The starting design is a 63-residue minibinder with three helices, set against an ArsR family transcriptional regulator from Bacillota.

Target sequence: MKEEMFLQCWEIVSRIKLWFLSKCPFEEMSRGDYMMLNLLTQSANDGKMMTVTMMSDILKVSKAAISQSIKALKKKNLVKSISDTTDKRKSYIVLTDEGRKAYENQRKVIIKNLQECFRDVDEADLKMFCDKLTKVAEQIS

Starting design: SVEDLTVAEMAYKAFFAPEDEVEEENKFAFMILQLLSTFYIKLGGGNKKINRLIKKLYKKIFG

Here is the predicted structure of the unmutated complex.
């Protein structure tokens, strides 16, 4: 692969990643709040409950910063703590019904904005791009 | 242990991983993993194919 093509590919992929990160409208929810609720949602779907220590490790953020974010989310009634029945010092963070609704509403806004950005992209071309990316990912995995 | 991580854990760990902790031979794979992880996080989870690729790439780079 020529040096120019490699550098161009690297630049394009990096720009797509940065674009995705920047195109999240935060009308009712910050990016940080969304990522916390997304992690809680996906972990619950996998049958895994989250502690502050686990979230700190996963998100690479101090326990103090996670605790502050959780405190703010509790004030918004988006999350709550539940105690372990066998170890009262161990608390899990879970979504409330309001938290699940807020997360899903924000996710729908993100998807709608992304669909609008791709409205002029041919579906067959997008499928071809996804298939090619998948092949590359499989070869290098 | 990497074998005990869920896809969500892998995606977020990869998303926040600093590039300078990745060996040079794995930097292209890491770029692809971070792209897939960004999609996973932003879109609220991946399909079966995306999830499998995230797991394979994560284990290759950090396993």
């Amino acid at each position: 692969m020529k040096e120019e093509m490699f550098l161009q590919c690297w630049e394009i992929v990096s720009r797509i990643k940065l674009w995705f990160l920047s195109k999240c409208p935060f009308e009712e929810m910050s990016r940080g709040d969304y990522m916390m609720l997304n992690l809680l949602t996906q972990s619950a779907n996998d049958g895994k409950m989250m502690t502050v220590t686990m979230m700190s490790d996963i998100l690479k953020v101090s326990k103090a910063a996670i605790s502050q974010s959780i405190k703010a989310l509790k004030k918004k009634n988006l999350v709550k703590s539940i105690s372990d029945t066998t170890d009262k010092r161990k608390s899990y963070i879970v979504l409330t019904d309001e938290g699940r609704k807020a997360y899903e509403n924000q996710r729908k806004v993100i998807i709608k904005n992304l669909q609008e950005c791709f409205r002029d992209v041919d579906e067959a071309d997008l499928k071809m791009f996804c298939d090619k990316l998948t092949k590359v990912a499989e070869q290098i995995s | 242990s990497v074998e005990d991580l869920t896809v969500a854990e892998m995606a977020y760990k990869a998303f926040f991983a600093p590039e300078d902790e990745v060996e040079e031979e794995n930097k292209f794979a890491f770029m692809i993993l971070q792209l897939l992880s960004t999609f996973y996080i932003k879109l609220g989870g991946g399909n079966k194919k995306i999830n499998r690729l995230i797991k394979k790439l994560y284990k290759k780079i950090f396993g």

The binder's first helix lies against target Met35, Ile58 and Leu59. Its second runs past Trp10, Val13, Lys17 and Phe20, and its third rests on the target's C-terminal end, around Ile140. Nobody has measured binding here: every structure and outcome we will see is a computer prediction. Each design modifies the current lead, initially this starting sequence.

## Design 1: Glu9→Asp

We begin in the binder's first helix, where Glu9 packs against target Lys48 and Ile58 and forms a salt bridge with that lysine. Glu9→Asp is predicted to be harmless but no improvement, so the lead stays. Aspartate keeps the salt bridge and loses the packing, which suggests that the longer side chain adds little.

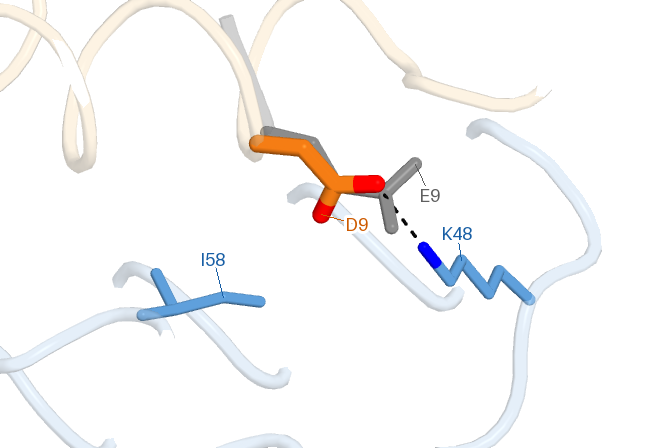
Glu9→Asp beside target Lys48 and Ile58, with the old side chain gray, the new one orange and target residues blue. Here and below, any dashes link polar atoms that lie close in one sampled model; the text counts only contacts that most of the models share.

## Design 2: Tyr40→Asn and Leu57→Asp

Binder Tyr40, in the second helix, lies against target Gln42 and hydrogen-bonds to it, while Leu57, in the third, rests on target Ile140 and Ser141. With Tyr40→Asn and Leu57→Asp together, the design ranks lower and has no reliable placement on the target. Losing the ring could hurt, as could putting a charge against isoleucine; we cannot separate the two.

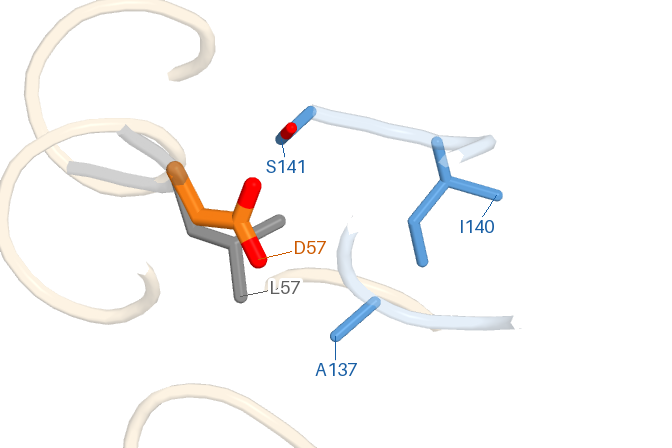
Leu57→Asp, overlaid on the earlier pose, with target Ala137, Ile140 and Ser141.

## Design 3: Ile41→Arg

The substitution Ile41→Arg replaces a second-helix residue that packs against target Met35. The calculation disfavors it, and the binder's position becomes uncertain. A long, charged side chain probably fits poorly in a place held by a compact hydrocarbon, and nearby target Arg107 may repel it.

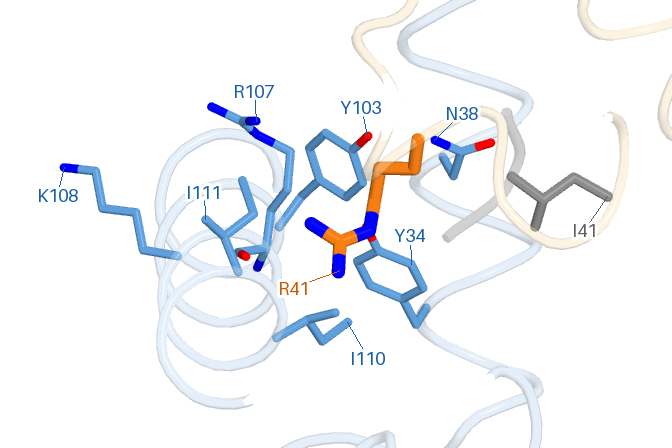
Ile41→Arg, overlaid on the earlier pose, among target residues including Tyr34, Asn38 and Arg107.

## Design 4: Gln34→Ile

Further back along that helix, binder Gln34 hydrogen-bonds to target Lys17. Gln34→Ile is predicted to be tolerated, ranking about level with the current lead, and is not carried forward. Isoleucine gives up the hydrogen bond and packs against target Val13, while binder Phe15 picks up contact with Lys17. These gains may offset the loss.

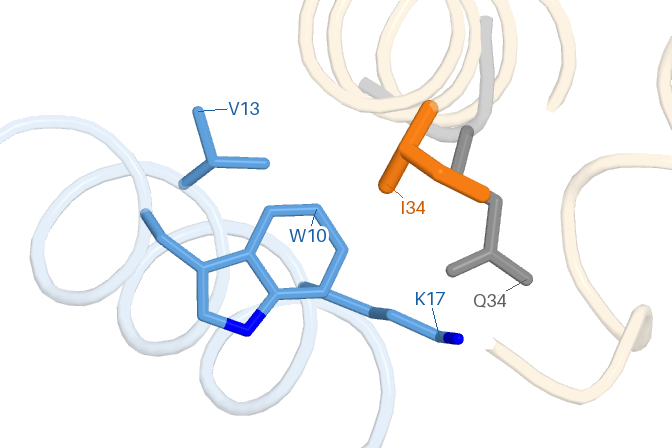
Gln34→Ile with target Trp10, Val13 and Lys17.

## Design 5: Phe39→His

Now consider Phe39→His, at a second-helix position that packs against target Phe20. This design ranks lower, with no dependable pose to inspect. Histidine is still aromatic, but it is smaller and much more polar, so the likely lesson is that this patch prefers a hydrophobic partner.

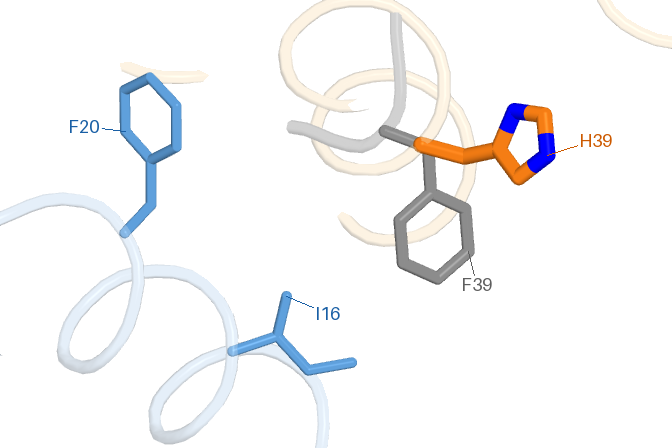
Phe39→His with target Ile16 and Phe20.

## Design 6: Gln34→Lys

We return to the binder glutamine that hydrogen-bonds to target Lys17, this time with Gln34→Lys. The substitution is predicted to be harmful, and the complex is no longer modelled with confidence. Since isoleucine is tolerated, losing the hydrogen bond seems an insufficient explanation. More plausibly, the new positive charge is unwelcome beside Lys17.

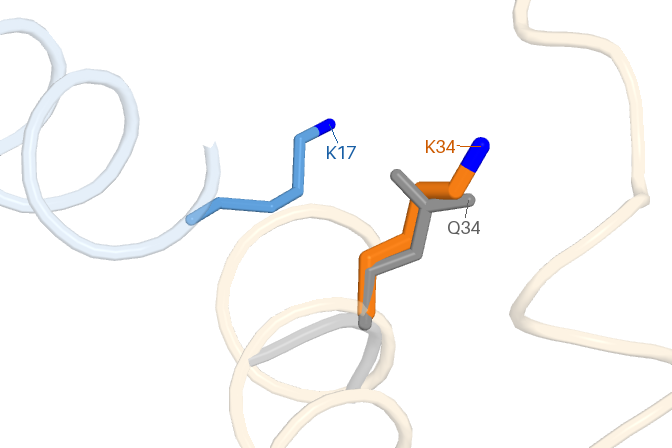
Gln34→Lys beside target Lys17.

## Design 7: Tyr12→Trp and Leu43→Gln

Binder Tyr12, on the first helix, nestles among target Met35, Asn38, Leu39, Ile58 and Leu59, hydrogen-bonding to Asn38 and the Met35 backbone. Leu43, ending the second helix, only grazes target Arg107, Ile111 and Leu114. The combination of Tyr12→Trp and Leu43→Gln is disfavored by the calculation, which finds no convincing arrangement. Tryptophan may be too bulky for the pocket, though the polar glutamine could also be responsible.

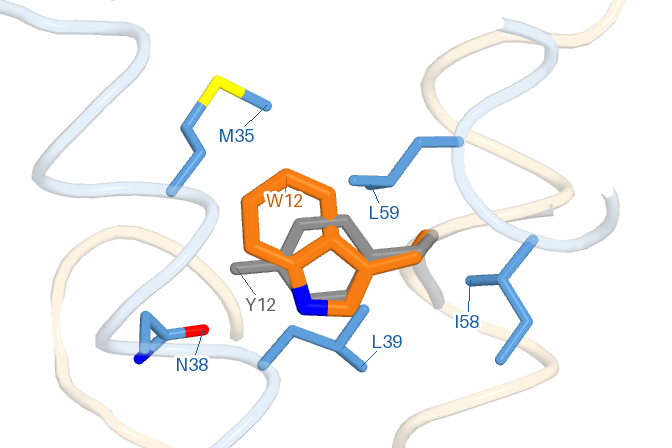
Tyr12→Trp, overlaid on the earlier pose, with target Met35, Asn38, Leu39, Ile58 and Leu59.

## Design 8: Val7→Leu and Leu43→Tyr

Val7→Leu enlarges a first-helix residue that just brushes target Asp46, and Leu43→Tyr enlarges the one lightly touching target Arg107, Ile111 and Leu114. The pair ranks below the current lead and leaves the pose unresolved. Such faint contacts do not explain the drop. Both designs that alter Leu43 fare worse, but neither changes it alone.

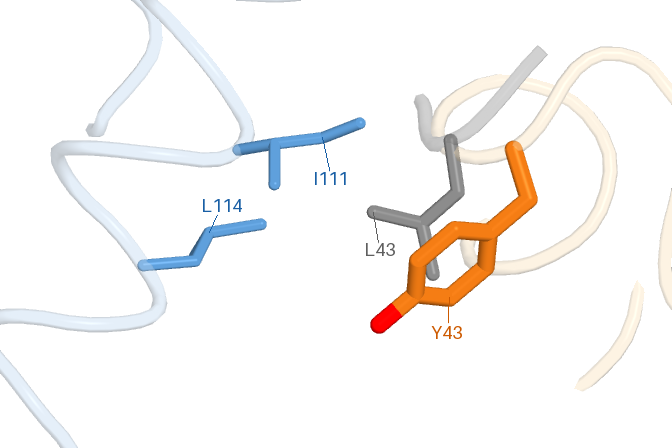
Leu43→Tyr, overlaid on the earlier pose, with target Ile111 and Leu114.

## Design 9: Leu35→Asp

In the middle of the second helix, binder Leu35 packs against target Val13 and Lys17. Leu35→Asp is predicted to be damaging, and no trustworthy pose emerges. You might expect aspartate to pair with the lysine, but the cost of burying a charge near valine probably outweighs that attraction. Aspartate is also a poor helix former.

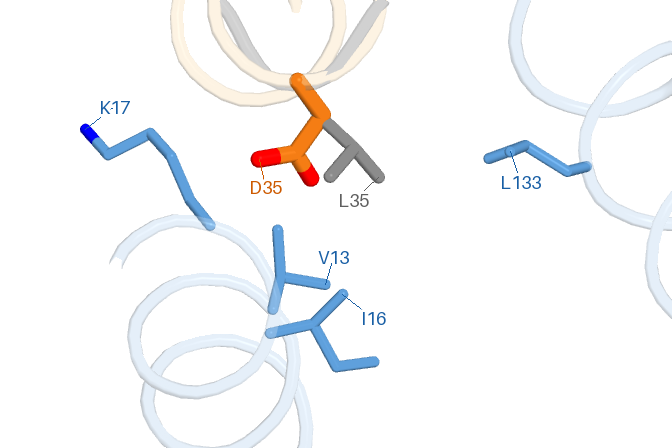
Leu35→Asp, overlaid on the earlier pose, with target Val13, Ile16, Lys17 and Leu133.

## Design 10: Phe16→Glu

Binder Phe16, on the first helix, covers target Met35, Leu59 and Lys60. With Phe16→Glu the design ranks lower, and its placement is doubtful. Although glutamate could in principle pair with Lys60, it cannot replace the broad nonpolar face that the ring offers methionine and leucine. That loss is the likely problem.

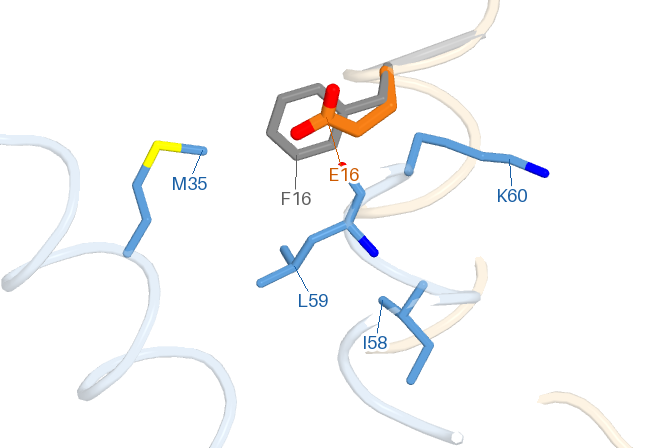
Phe16→Glu, overlaid on the earlier pose, with target Met35, Ile58, Leu59 and Lys60.

## Design 11: Tyr12→Phe and Met31→Ala

Tyr12→Phe removes the hydroxyl that bonds to target Asn38 and the Met35 backbone. Met31→Ala trims a second-helix side chain lying against target Trp10 and Val13. Together they are predicted to be harmless, without displacing the current lead. Phenylalanine keeps tyrosine's packing but not its hydrogen bonds, and alanine scarcely reaches Val13. The hydroxyl and the methionine both appear dispensable, although new contacts from binder Ala8 and Ile41 may compensate.

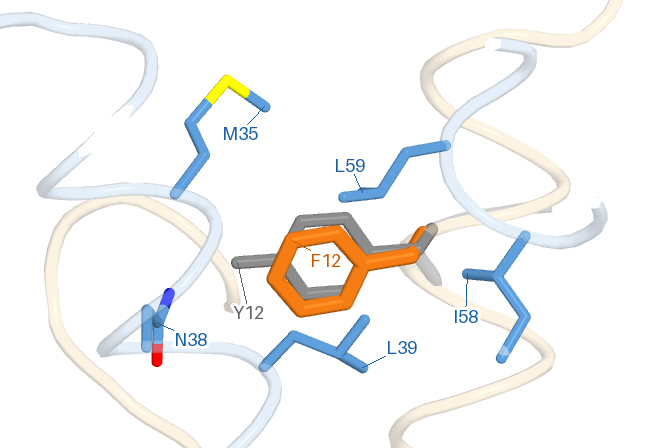
Tyr12→Phe with target Met35, Asn38, Leu39, Ile58 and Leu59.

## Design 12: Leu36→Tyr

Binder Leu36 sits in the second helix and has no consistent contact with the target. Leu36→Tyr is favored by the calculation, and this design becomes the current lead. The tyrosine reaches target Leu133 and Ala137, while neighboring binder Leu35 gains packing on Ile16 and Leu133. Binder Leu53 loses touch with target Thr134, but the larger ring seems to repay that by filling a gap against the C-terminal helix.

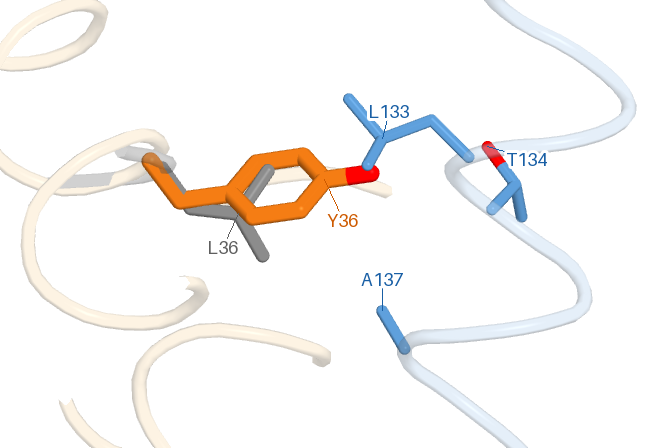
Leu36→Tyr with target Leu133, Thr134 and Ala137.

## Design 13: Lys60→Met

With Tyr36 in place, we try Lys60→Met in the binder's third helix, where the lysine rests on target Ile140 and Ser141. The result ranks lower and is set aside. Methionine touches the same residues, so local packing does not explain the outcome. Contacts shift elsewhere, with binder Phe28, Leu35 and Thr38 each losing a partner as others gain, but the cause remains unclear.

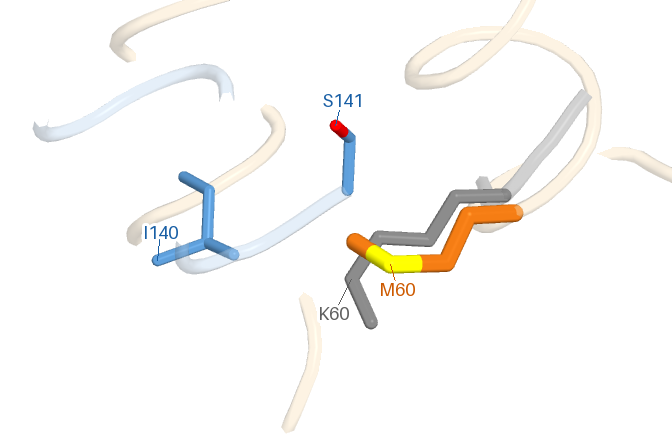
Lys60→Met with target Ile140 and Ser141.

## Design 14: Ala8→Ser and Thr38→Ile

In the current lead, first-helix Ala8 touches target Gln42, and second-helix Thr38 packs against target Lys17, Phe20 and Leu21. The calculation disfavors Ala8→Ser combined with Thr38→Ile. Serine adds hydrogen bonding to target Asp46, and isoleucine trades Leu21 for Ile16, while binder Gln34 loses its bond to Lys17. We cannot assign the decline to either substitution, but new hydrogen bonds clearly do not guarantee a better prediction.

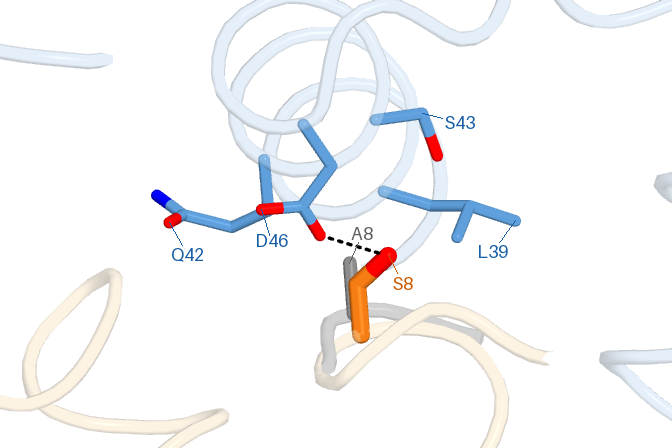
Ala8→Ser with target Leu39, Gln42, Ser43 and Asp46.

## Design 15: Phe16→Gln

Phe16→Gln puts a neutral polar side chain in place of the binder ring that covers target Met35, Leu59 and Lys60. It is predicted to be severely damaging, and the binder finds no well-defined position. Because both glutamine and glutamate fare badly here, negative charge alone cannot account for the effect. Their common feature, and the probable cause, is the loss of hydrophobic packing.

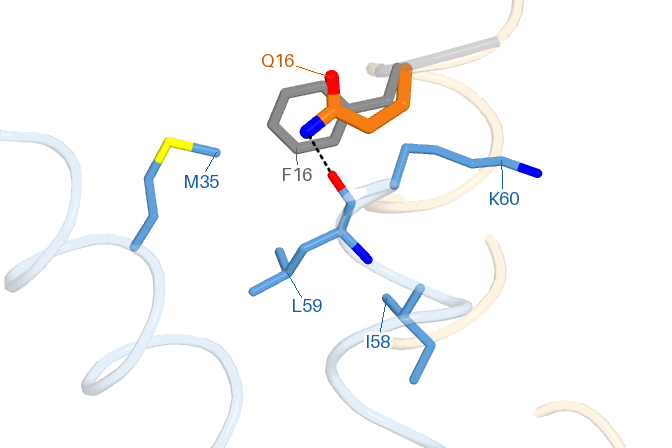
Phe16→Gln with target Met35, Ile58, Leu59 and Lys60.

## Design 16: Asp4→Asn and Lys42→Met

Binder Asp4, in the opening loop, hydrogen-bonds through its backbone to target Lys48. Lys42, in the second helix, packs against target Phe20 and Ile110 and bonds to the Phe20 backbone. With Asp4→Asn and Lys42→Met, the design ranks far higher and becomes the current lead. Asparagine keeps the backbone bond. Methionine packs among target Trp19, Phe20 and Leu114, and its backbone bonds to Tyr34. Removing a charge from these hydrophobic surroundings is an attractive explanation, but neither substitution is tested alone.

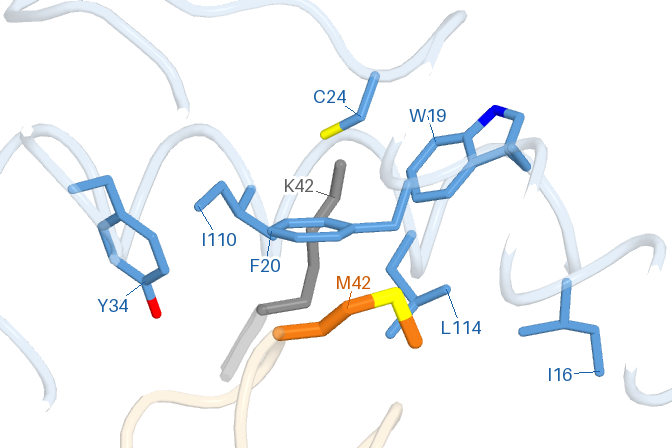
Lys42→Met among target residues including Trp19, Phe20, Tyr34, Ile110 and Leu114.

## What this target wants

The best design overall carries Asp4→Asn, Leu36→Tyr and Lys42→Met. It ranks far above the start, and its interface is predicted with confidence.

Final design: SVENLTVAEMAYKAFFAPEDEVEEENKFAFMILQLYSTFYIMLGGGNKKINRLIKKLYKKIFG

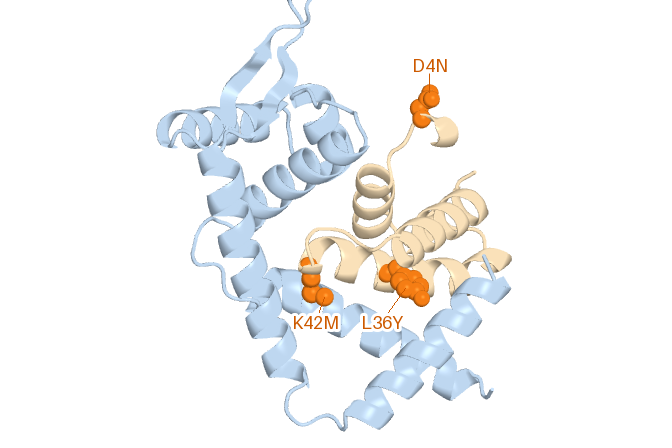
The final complex, with the target pale blue, the binder pale orange and the side chains that differ from the start as orange spheres.

The predictions favor a largely hydrophobic second helix on the binder: leucine at 35 against target Val13, phenylalanine at 39 near Ile16 and Leu114, and isoleucine at 41 by Phe20. They also favor tyrosine at 36, reaching target Ala137, and methionine at 42 among Trp19, Phe20 and Leu114, though the methionine's support comes only alongside Asn4.

On the binder's first helix, they favor phenylalanine at 16 over target Met35 and Leu59. Tyrosine or phenylalanine appears to suit the neighboring pocket at binder position 12, and either acidic residue at 9 can pair with target Lys48. On the third helix, Leu57 and Lys60 rest against target Ile140, and lysine is preferred to methionine at 60.

What the predictions advise against is polar or charged replacements at binder positions 16, 35, 39 and 41, and a positive charge at 34, facing target Lys17. Above all, they favor keeping this target's hydrophobic patches covered with nonpolar side chains, even where a nearby lysine seems to invite a salt bridge.